# Mutations in an antibody Fv against an archaeal DUF504 domain-containing protein

The target was a DUF504 domain-containing protein from Archaea.

Target sequence (residues cited without a prefix): MSTPRELLNRIKWSVSPSLEDVLVYYVDRGAPSDVGCVQGEVIEKLERGLFVLKGGTHIPYHRIFRIEHRGTPIYYREDKDPRAKPPRS

Starting Fv (heavy chain H: and light chain L:, each numbered sequentially): VH: EVQLQQSGPELVKPGASVKMSCKASGYTSTLYFIHWNKQSHGKSLEWIGYILIYNGNAGYNHKFKGKATLTVDKSSSTAYMDVRTLTSEDSAVYYCGRFNSFDLDYWGQGTTLTVSS VL: DVLMTQTPLSLPVSLGDQASISCRSSQTLLFDPNLYLLEWYLQKPGQSPKLLIYKASSRASGVPDRFSGSGSGTDFTLKISRVEAEDLGVYYCFQALHYPRTFGGGTKLEIK

Predicted starting complex, target first:
Amino acid sequence: MSTPRELLNRIKWSVSPSLEDVLVYYVDRGAPSDVGCVQGEVIEKLERGLFVLKGGTHIPYHRIFRIEHRGTPIYYREDKDPRAKPPRS
Amino acid sequence: EVQLQQSGPELVKPGASVKMSCKASGYTSTLYFIHWNKQSHGKSLEWIGYILIYNGNAGYNHKFKGKATLTVDKSSSTAYMDVRTLTSEDSAVYYCGRFNSFDLDYWGQGTTLTVSS
Amino acid sequence: DVLMTQTPLSLPVSLGDQASISCRSSQTLLFDPNLYLLEWYLQKPGQSPKLLIYKASSRASGVPDRFSGSGSGTDFTLKISRVEAEDLGVYYCFQALHYPRTFGGGTKLEIK
């Protein structure tokens, strides 16, 4: 299974010079539902261990649990999705 | 709960245009794709295209370029599809949805379009 | 366009039977090693389609384990181990790798 870094680079360099039609979902402790989401258009750099947003935010690839490209889910780690598990009661 | 509510049925004459809507509720952001599909009576589905609510970028099945136009009102989280130059071939149920999610599948209830003289 | 061919077009069964539905694509649906962008949907009369299987073999949430998907490359199969009345309807395969995204023609699962 390809890593999030490999998938994002494949899209950026093999399909388009940009990540315009990409949505990236990552674990963001403290955000609503602990989920962050960014469109690929705001990703400035794809570094070795992390990606960098316009504005300087650094996000490690291992926090990514879901990637959509042109509306198609191409990566999903349900076991990492904060919203996928019901609360235990 | 996430819901997609589509506009009501339409009965229109050939040559006219129709604009139907798909209102999303329960989403906390506009960073998602809405897909549109056509289903003629008794037949399979045809994928029309997608639109990203956040920026209005759309991609189309080439069979529907010039026939369908996808737009969005980000402030109301409502996607629209305009179908022009209607013929009887356009009579169908049209679905909006986020139906190709890994384990998250949301479809609107469908909008029935009847093109009749 | 990628042609998705389903067989059979109609599948009459008795309740409790095993059912098997085939979907063949005109091009490979392999995106990554072991990642096939092939989905199965069930449309019951008067309803919107519902996702059953994604990535060729992964069951969607709430889908009973009597549903299983398999296959690779261009050949995919949906199996129902014991058909129940709620399983009746039309089954569609769908590919999301190639533009335009395309559906199969459907297989109607019905009582004989």
């Amino acid at each position: 299974m390809s890593t999030p870094r490999e998938l994002l680079n494949r899209i950026k360099w093999s399909v388009s010079p940009s990540l315009e039609d990409v949505l990236v979902y990552y674990v963001d402790r403290g955000a609503p539902s602990d989920v962050g989401c960014v469109q690929g258009e705001v990703i400035e750099k794809l570094e070795r261990g992390l990606f960098v947003l316009k504005g300087g935010t650094h996000i490690p690839y291992h926090r990514i649990f879901r990637i959509e490209h042109r509306g198609t889910p191409i990566y999903y780690r349900e076991d990492k999705d904060p919203r996928a598990k019901p609360p235990r009661s | 709960e996430v819901q997609l509510q589509q506009s009501g049925p339409e009965l229109v004459k050939p040559g006219a245009s129709v604009k139907m809507s798909c209102k999303a509720s329960g989403y906390t952001s506009t960073l998602y794709f809405i897909h549109w599909n056509k289903q003629s009576h008794g037949k399979s589905l045809e994928w029309i295209g997608y639109i990203l609510i956040y920026n209005g970028n759309a991609g189309y099945n080439h069979k529907f370029k010039g026939k369908a136009t996808l737009t969005v009102d980000k402030s109301s989280s409502t996607a629209y599809m305009d179908v022009r130059t209607l013929t009887s071939e356009d009579s169908a149920v049209y679905y909006c949805g986020r139906f190709n999610s890994f384990d998250l599948d949301y479809w609107g209830q469908g909008t029935t379009l009847t093109v009749s003289s | 366009d990628v042609l998705m061919t389903q067989t059979p077009l109609s599948l009459p069964v008795s309740l409790g039977d095993q059912a098997s539905i085939s979907c063949r694509s005109s091009q490979t649906l392999l995106f990554d090693p072991n990642l096939y962008l092939l989905e199965w949907y069930l449309q019951k009369p008067g309803q919107s389609p519902k996702l059953l299987i994604y990535k060729a073999s992964s069951r969607a949430s709430g889908v009973p384990d009597r549903f299983s998907g398999s296959g690779s490359g261009t050949d995919f199969t949906l199996k129902i181990s014991r058909v129940e009345a709620e399983d009746l309807g039309v089954y569609y395969c769908f590919q999301a790798l190639h533009y335009p995204r395309t559906f199969g023609g459907g297989t109607k699962l019905e009582i004989k």

All structures and binding outcomes described here were predicted computationally, and none was measured in an experiment.

## Trial 1: H:phenylalanine 99 to asparagine

Mutating H:phenylalanine 99 to asparagine in CDR-H3 improved predicted binding over the starting design. Neither side chain touched the target consistently in this comparison, so the contacts did not explain the gain. The variant became the template, the design on which further mutations were made and against which they were judged.

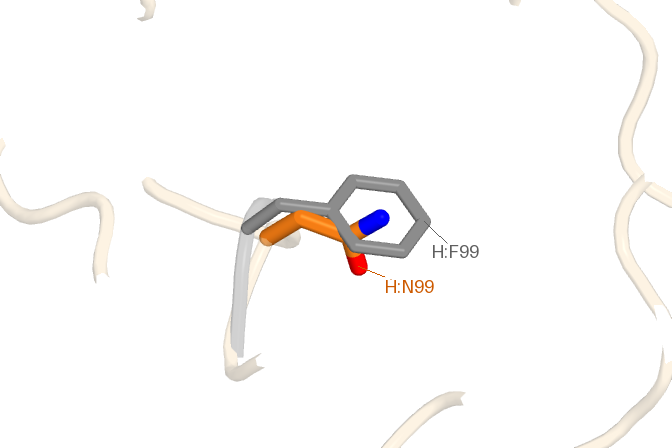
H:phenylalanine 99 to asparagine, with the old side chain gray and the new one orange; target residues, blue in close-ups, were too distant to be drawn. Throughout, dashed lines are the polar contacts of just the one model drawn; only those that persist from model to model count as bonds in the text.

## Trial 2: H:asparagine 100 to tyrosine

Changing H:asparagine 100 to tyrosine in CDR-H3 gave a poorer predicted binder, which was set aside. Both residues only grazed target Arg66, but H:His35 lost its hydrogen bond to the backbone of Gly71. The bulky ring may have shifted the binder without adding a useful contact.

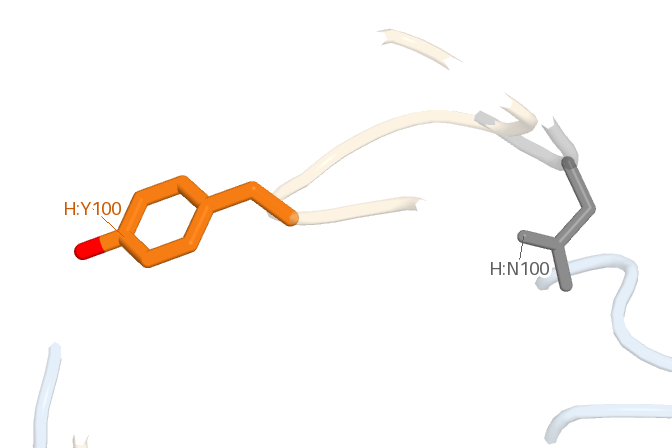
H:asparagine 100 to tyrosine, with the old binder laid onto the new pose and no target residue near enough to draw.

## Trial 3: H:leucine 31 to glutamate

The mutation of H:leucine 31 to glutamate in CDR-H1 was expected to hurt binding severely and was dropped. The leucine had rested against target strand residues Leu23 and Cys37, with its backbone hydrogen-bonded to Tyr25. The variant could not be placed reliably on the target, so its contacts were unknown. A charged carboxylate was probably a poor match for this nonpolar patch.

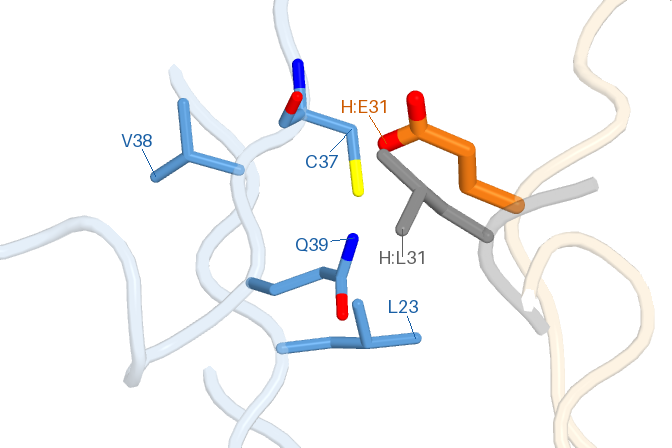
H:leucine 31 to glutamate, beside target Leu23, Cys37, Val38 and Gln39.

## Trial 4: H:aspartate 103 to threonine

Predicted binding was reduced by changing H:aspartate 103 to threonine in CDR-H3, and the template was retained. The aspartate had lain near target Glu78, also negatively charged, whereas threonine made no lasting contact. Relieving that repulsion would ordinarily be favorable, so the contacts left the result unexplained.

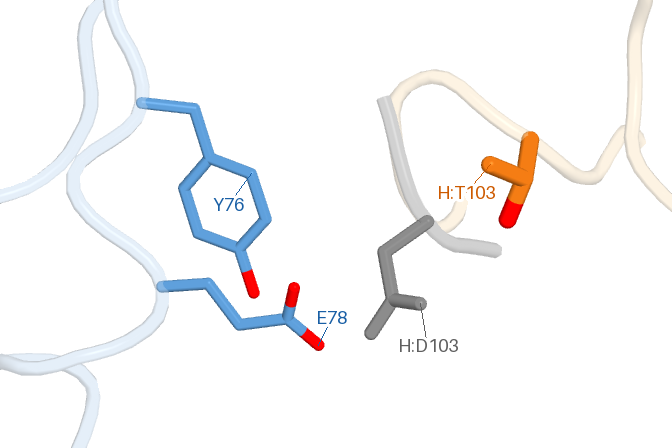
H:aspartate 103 to threonine, with target Tyr76 and Glu78.

## Trial 5: H:phenylalanine 102 to asparagine

On mutation of H:phenylalanine 102 to asparagine in CDR-H3, the modelled interface deteriorated sharply. The ring had lain against target Pro73 and Tyr76, while asparagine only brushed Tyr76. The hydrogen bond from H:His35 to the Gly71 backbone also disappeared, as did the packing of L:Asp32 against Ser2. A small polar amide apparently could not cover this strand surface as a ring did, and phenylalanine stayed.

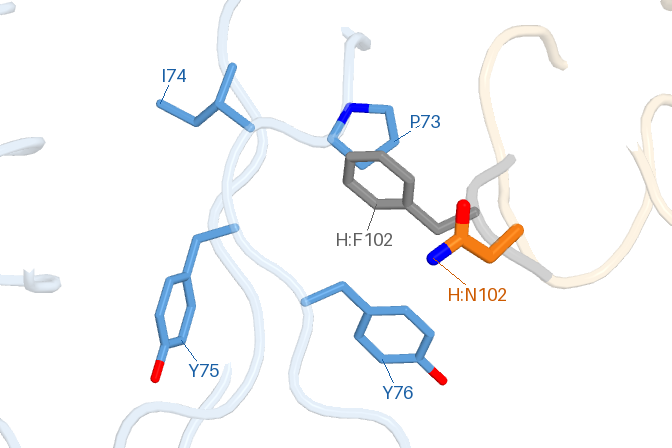
H:phenylalanine 102 to asparagine, alongside target Pro73, Ile74, Tyr75 and Tyr76.

## Trial 6: L:aspartate 32 to threonine

Converting L:aspartate 32 to threonine in CDR-L1 produced a much poorer predicted binder, which was discarded. The aspartate had formed a salt bridge with target Arg10 and hydrogen bonds to the side chain and backbone of Ser2. Threonine still bonded to the Ser2 side chain and leaned on Leu7 and Arg10, but had no charge to pair with the arginine.

Elsewhere, L:Phe31 gained a backbone hydrogen bond to Arg10 and L:Ala96 met Thr72, while H:Tyr50 lost its packing against Asp21 and H:Phe102 against Pro73. Losing the charge pair plausibly unsettled the wider interface.

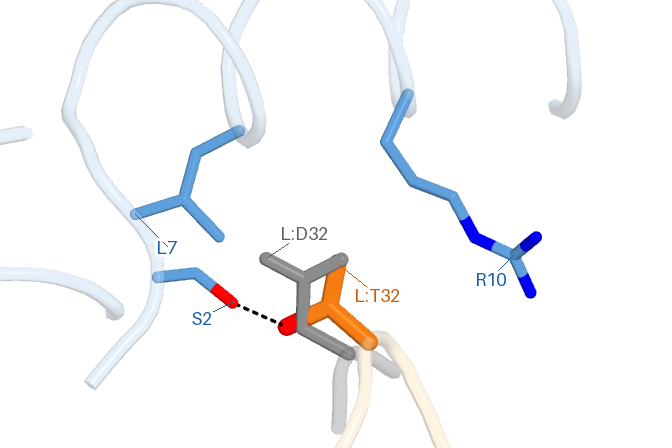
L:aspartate 32 to threonine near target Ser2, Leu7 and Arg10, with the old binder laid onto the new pose.

## Trial 7: H:tyrosine 54 to serine

Changing H:tyrosine 54 to serine in CDR-H2 greatly improved predicted binding, and the variant became the template. Where tyrosine had simply rested against target Gln39, serine formed a hydrogen bond with it. Neighboring H:Asn55 also gained a hydrogen bond to Glu41. The short hydroxyl side chain probably suited this polar site better than a bulky ring.

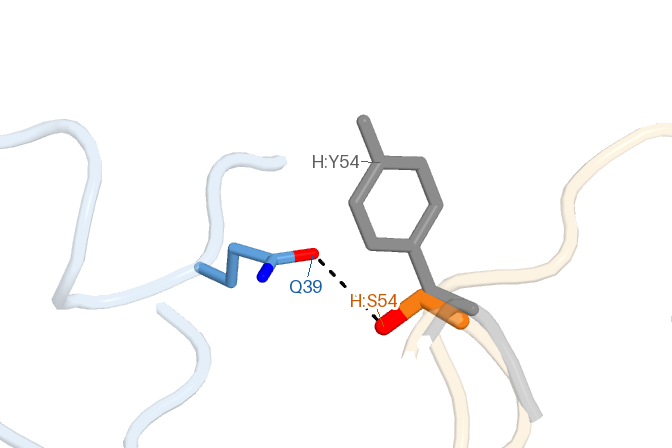
H:tyrosine 54 to serine, next to target Gln39.

## Trial 8: H:asparagine 55 to serine

The mutation of H:asparagine 55 to serine in CDR-H2 yielded a better predicted binder. The asparagine's hydrogen bond to target Glu41 was lost, and serine made only marginal contact with Asp21 and Gln39, so the contacts did not account for the improvement. H:Ser55 joined H:Asn99 and H:Ser54 in the template.

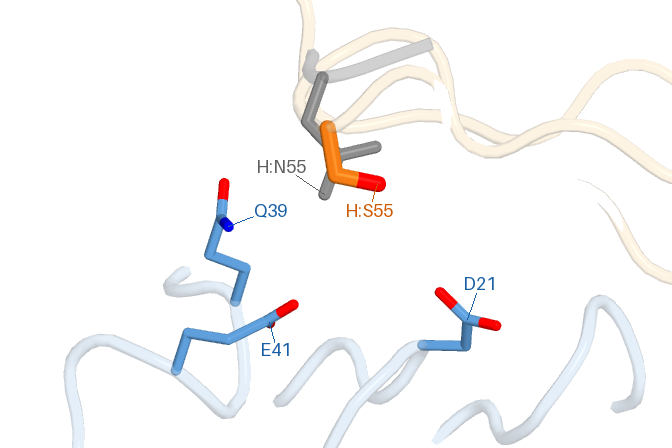
H:asparagine 55 to serine, with target Asp21, Gln39 and Glu41.

## Trial 9: L:tyrosine 99 to leucine

Mutating L:tyrosine 99 to leucine in CDR-L3 left predicted binding essentially unchanged, and tyrosine was kept. It had packed against target Arg70 and hydrogen-bonded to that residue's backbone, whereas leucine scarcely reached it. Those interactions therefore seemed to contribute little on balance.

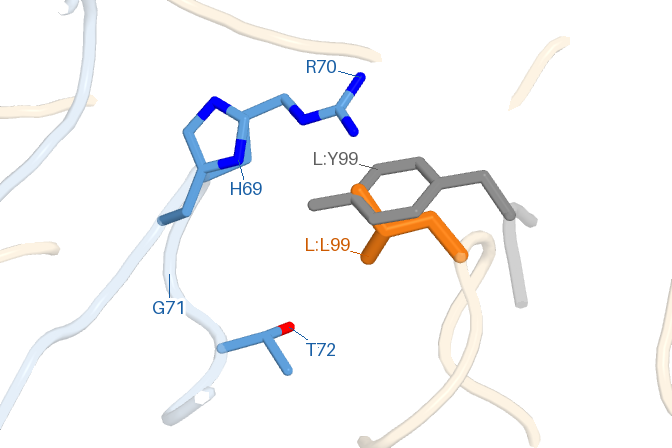
L:tyrosine 99 to leucine, beside target His69, Arg70, Gly71 and Thr72.

## Trial 10: L:asparagine 34 to aspartate

The change of L:asparagine 34 to aspartate in CDR-L1 was expected neither to help nor to hurt and was not adopted. Neither residue engaged the target persistently, which probably left the added charge with little to act on.

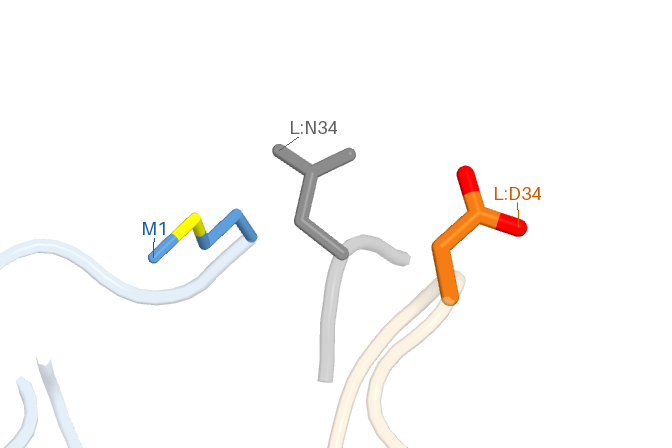
L:asparagine 34 to aspartate, with target Met1.

## Trial 11: H:aspartate 105 to tyrosine

After mutation of H:aspartate 105 to tyrosine in CDR-H3, the modelled interface deteriorated. The aspartate had made no stable contact, and tyrosine only skimmed target Pro73. Meanwhile H:Phe102 lost its packing against Pro73 and Tyr76, suggesting that the new ring disturbed a more useful one. The template kept aspartate.

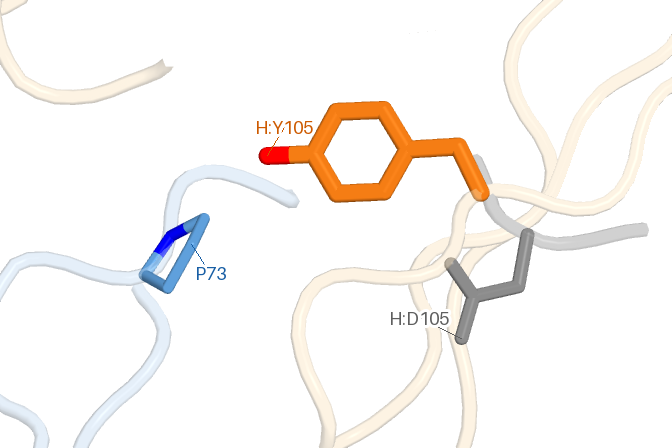
H:aspartate 105 to tyrosine, near target Pro73.

## Trial 12: H:leucine 52 to isoleucine

Changing H:leucine 52 to isoleucine in CDR-H2 strongly reduced predicted binding, so leucine remained. Leucine had sat against target Leu23, whereas isoleucine met the charged Asp21. Hydrogen bonds were lost between H:Asn57 and Glu20, L:Tyr54 and Glu78, and L:Tyr99 and the Arg70 backbone, and H:Arg98 came near the like-charged Arg66. New bonds from the H:Leu31 backbone to Tyr25 and from H:Ser55 to Gln39 did not compensate. Branching closer to the backbone may have spoiled a precise nonpolar fit.

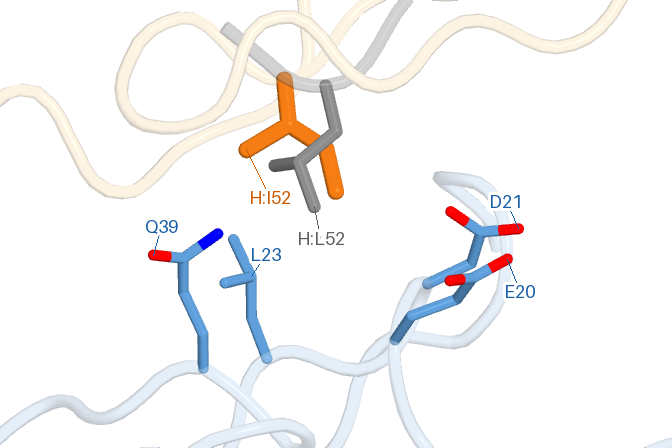
H:leucine 52 to isoleucine, with target Glu20, Asp21, Leu23 and Gln39.

## Trial 13: H:asparagine 57 to histidine

The mutation of H:asparagine 57 to histidine in CDR-H2 was expected to hurt binding and was not carried forward. Histidine preserved the hydrogen bonds to target loop residues Glu20 and Asp21 and added packing against Glu20. The contacts thus offered no clear reason for the decline.

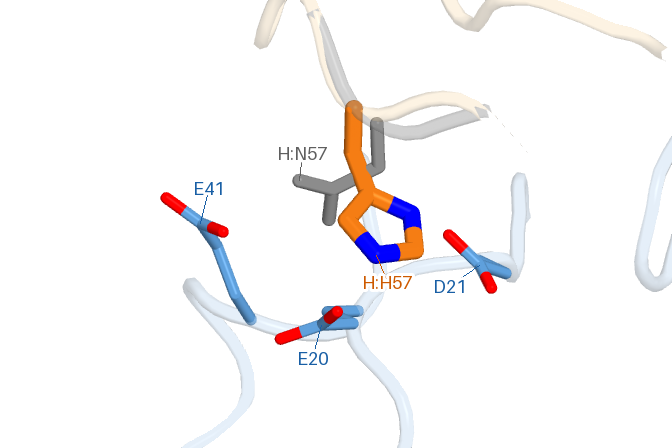
H:asparagine 57 to histidine, near target Glu20, Asp21 and Glu41.

## Trial 14: H:tyrosine 50 to phenylalanine

Mutating H:tyrosine 50 to phenylalanine in CDR-H2 made a far poorer predicted binder. The ring still lay against target Asp21 and Arg70, but without the hydroxyl it could not hydrogen-bond to Asp21. H:Asn57 also lost its bonds to Glu20 and Asp21, although L:Arg101 gained one to Thr72. The hydroxyl appeared to support a polar network around the acidic loop, and tyrosine was retained.

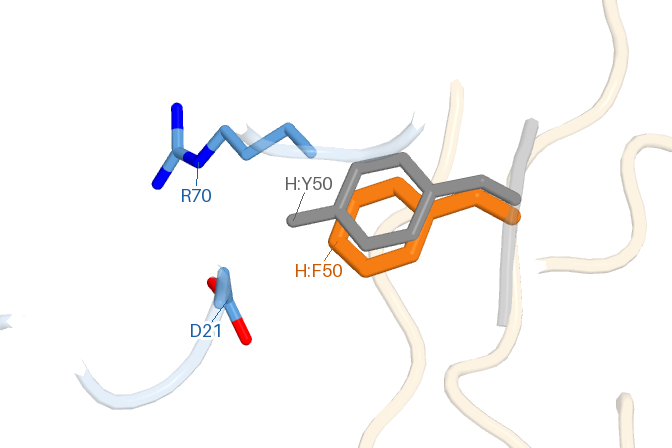
H:tyrosine 50 to phenylalanine, beside target Asp21 and Arg70.

## Trial 15: H:phenylalanine 102 to tyrosine

With the change of H:phenylalanine 102 to tyrosine in CDR-H3, predicted binding stayed about level, and the template was not altered. Both rings covered target Pro73 and Tyr76. Together with the asparagine variant, this suggested that the ring mattered here and that an added hydroxyl was merely tolerated.

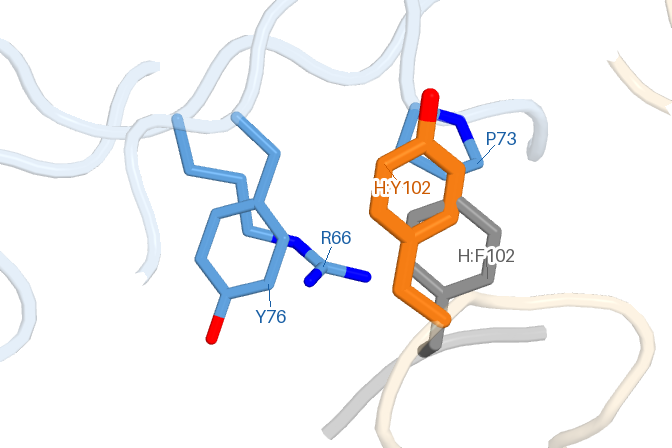
H:phenylalanine 102 to tyrosine, with target Arg66, Pro73 and Tyr76.

## Trial 16: H:asparagine 57 to tyrosine

Converting H:asparagine 57 to tyrosine in CDR-H2 reduced predicted binding by a wide margin, and the variant was dropped. Tyrosine pressed against target Glu20 and Asp21 without the asparagine's hydrogen bonds. H:Tyr50 lost its bond to Asp21, and framework residue L:Tyr54 its bond to Glu78. New contacts of H:Leu52 and H:Ser55 with Gln39, and of L:Arg101 with Thr72, did not offset this. Given the histidine result, the site seemed to favor small size as well as hydrogen bonding.

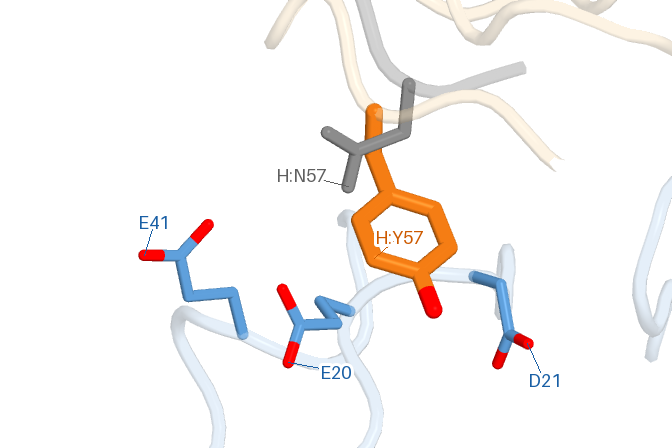
H:asparagine 57 to tyrosine, near target Glu20, Asp21 and Glu41.

## Trial 17: H:phenylalanine 33 to leucine

Following mutation of H:phenylalanine 33 to leucine in CDR-H1, the modelled interface deteriorated greatly. The ring had spanned target Asp21, Leu23, Arg70 and Gly71, whereas leucine reached only Leu23 and Gly71. H:Leu31 also came away from Leu23, Cys37 and Gln39, although H:Tyr32 settled against Tyr25 and Cys37 and H:Ser55 bonded to Gln39. The broad ring was probably needed to bridge the target's loops, and it was kept.

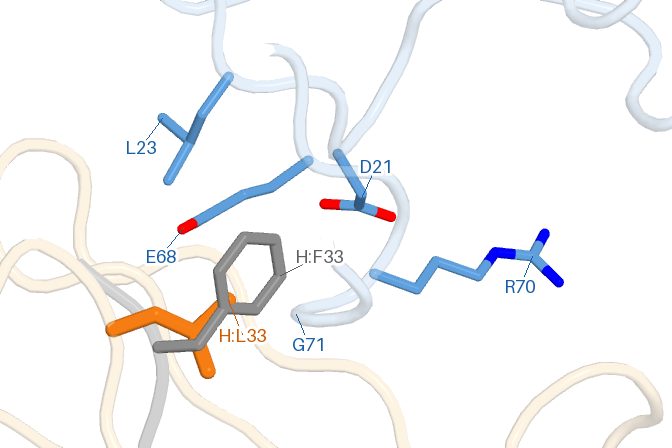
H:phenylalanine 33 to leucine, with target Asp21, Leu23, Glu68, Arg70 and Gly71.

## The resulting design

The best design combined H:phenylalanine 99 to asparagine, H:tyrosine 54 to serine and H:asparagine 55 to serine. It was a far better predicted binder than the starting Fv, with a confidently modelled interface. In this complex H:Ser54 hydrogen-bonded to target Gln39 and H:Asn99 to Glu68, the latter a contact not evident when that mutation was introduced.

Final sequence: VH: EVQLQQSGPELVKPGASVKMSCKASGYTSTLYFIHWNKQSHGKSLEWIGYILISSGNAGYNHKFKGKATLTVDKSSSTAYMDVRTLTSEDSAVYYCGRNNSFDLDYWGQGTTLTVSS VL: DVLMTQTPLSLPVSLGDQASISCRSSQTLLFDPNLYLLEWYLQKPGQSPKLLIYKASSRASGVPDRFSGSGSGTDFTLKISRVEAEDLGVYYCFQALHYPRTFGGGTKLEIK

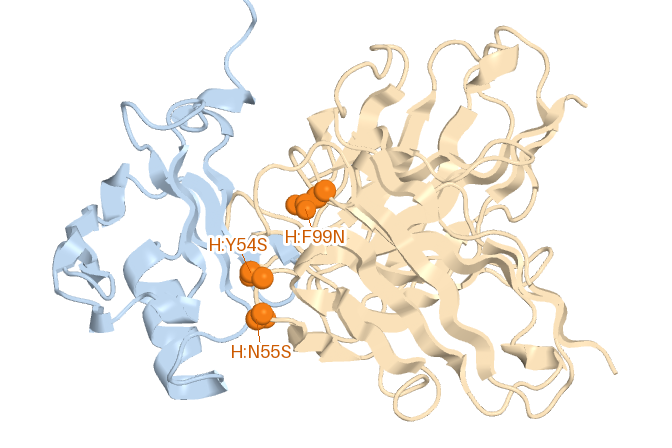
The whole final complex, with the target pale blue, the binder pale orange and side chains that differ from the start as orange spheres.

## What the target wants from a binder

The predictions favored closely fitted nonpolar side chains: leucine at H:31 against target Leu23 and Cys37, leucine at H:52 against Leu23, phenylalanine at H:33 between the Asp21 and Arg70 loops, and phenylalanine or tyrosine at H:102 over Pro73 and Tyr76.

At polar sites they favored a tyrosine hydroxyl at H:50 for Asp21, a compact asparagine at H:57 for Glu20 and Asp21, and aspartate at L:32 near the target's N terminus. Serine was preferred at H:54 and H:55 beside Gln39, and asparagine at H:99 near Glu68.

The predictions argued against glutamate at H:31, isoleucine at H:52, removal of the rings at H:33 and H:102, added bulk at H:57, H:100 and H:105, and threonine in place of aspartate at L:32 or H:103. Even conservative mutations were costly at H:50 and H:52, whereas L:34 and L:99 tolerated the changes tried.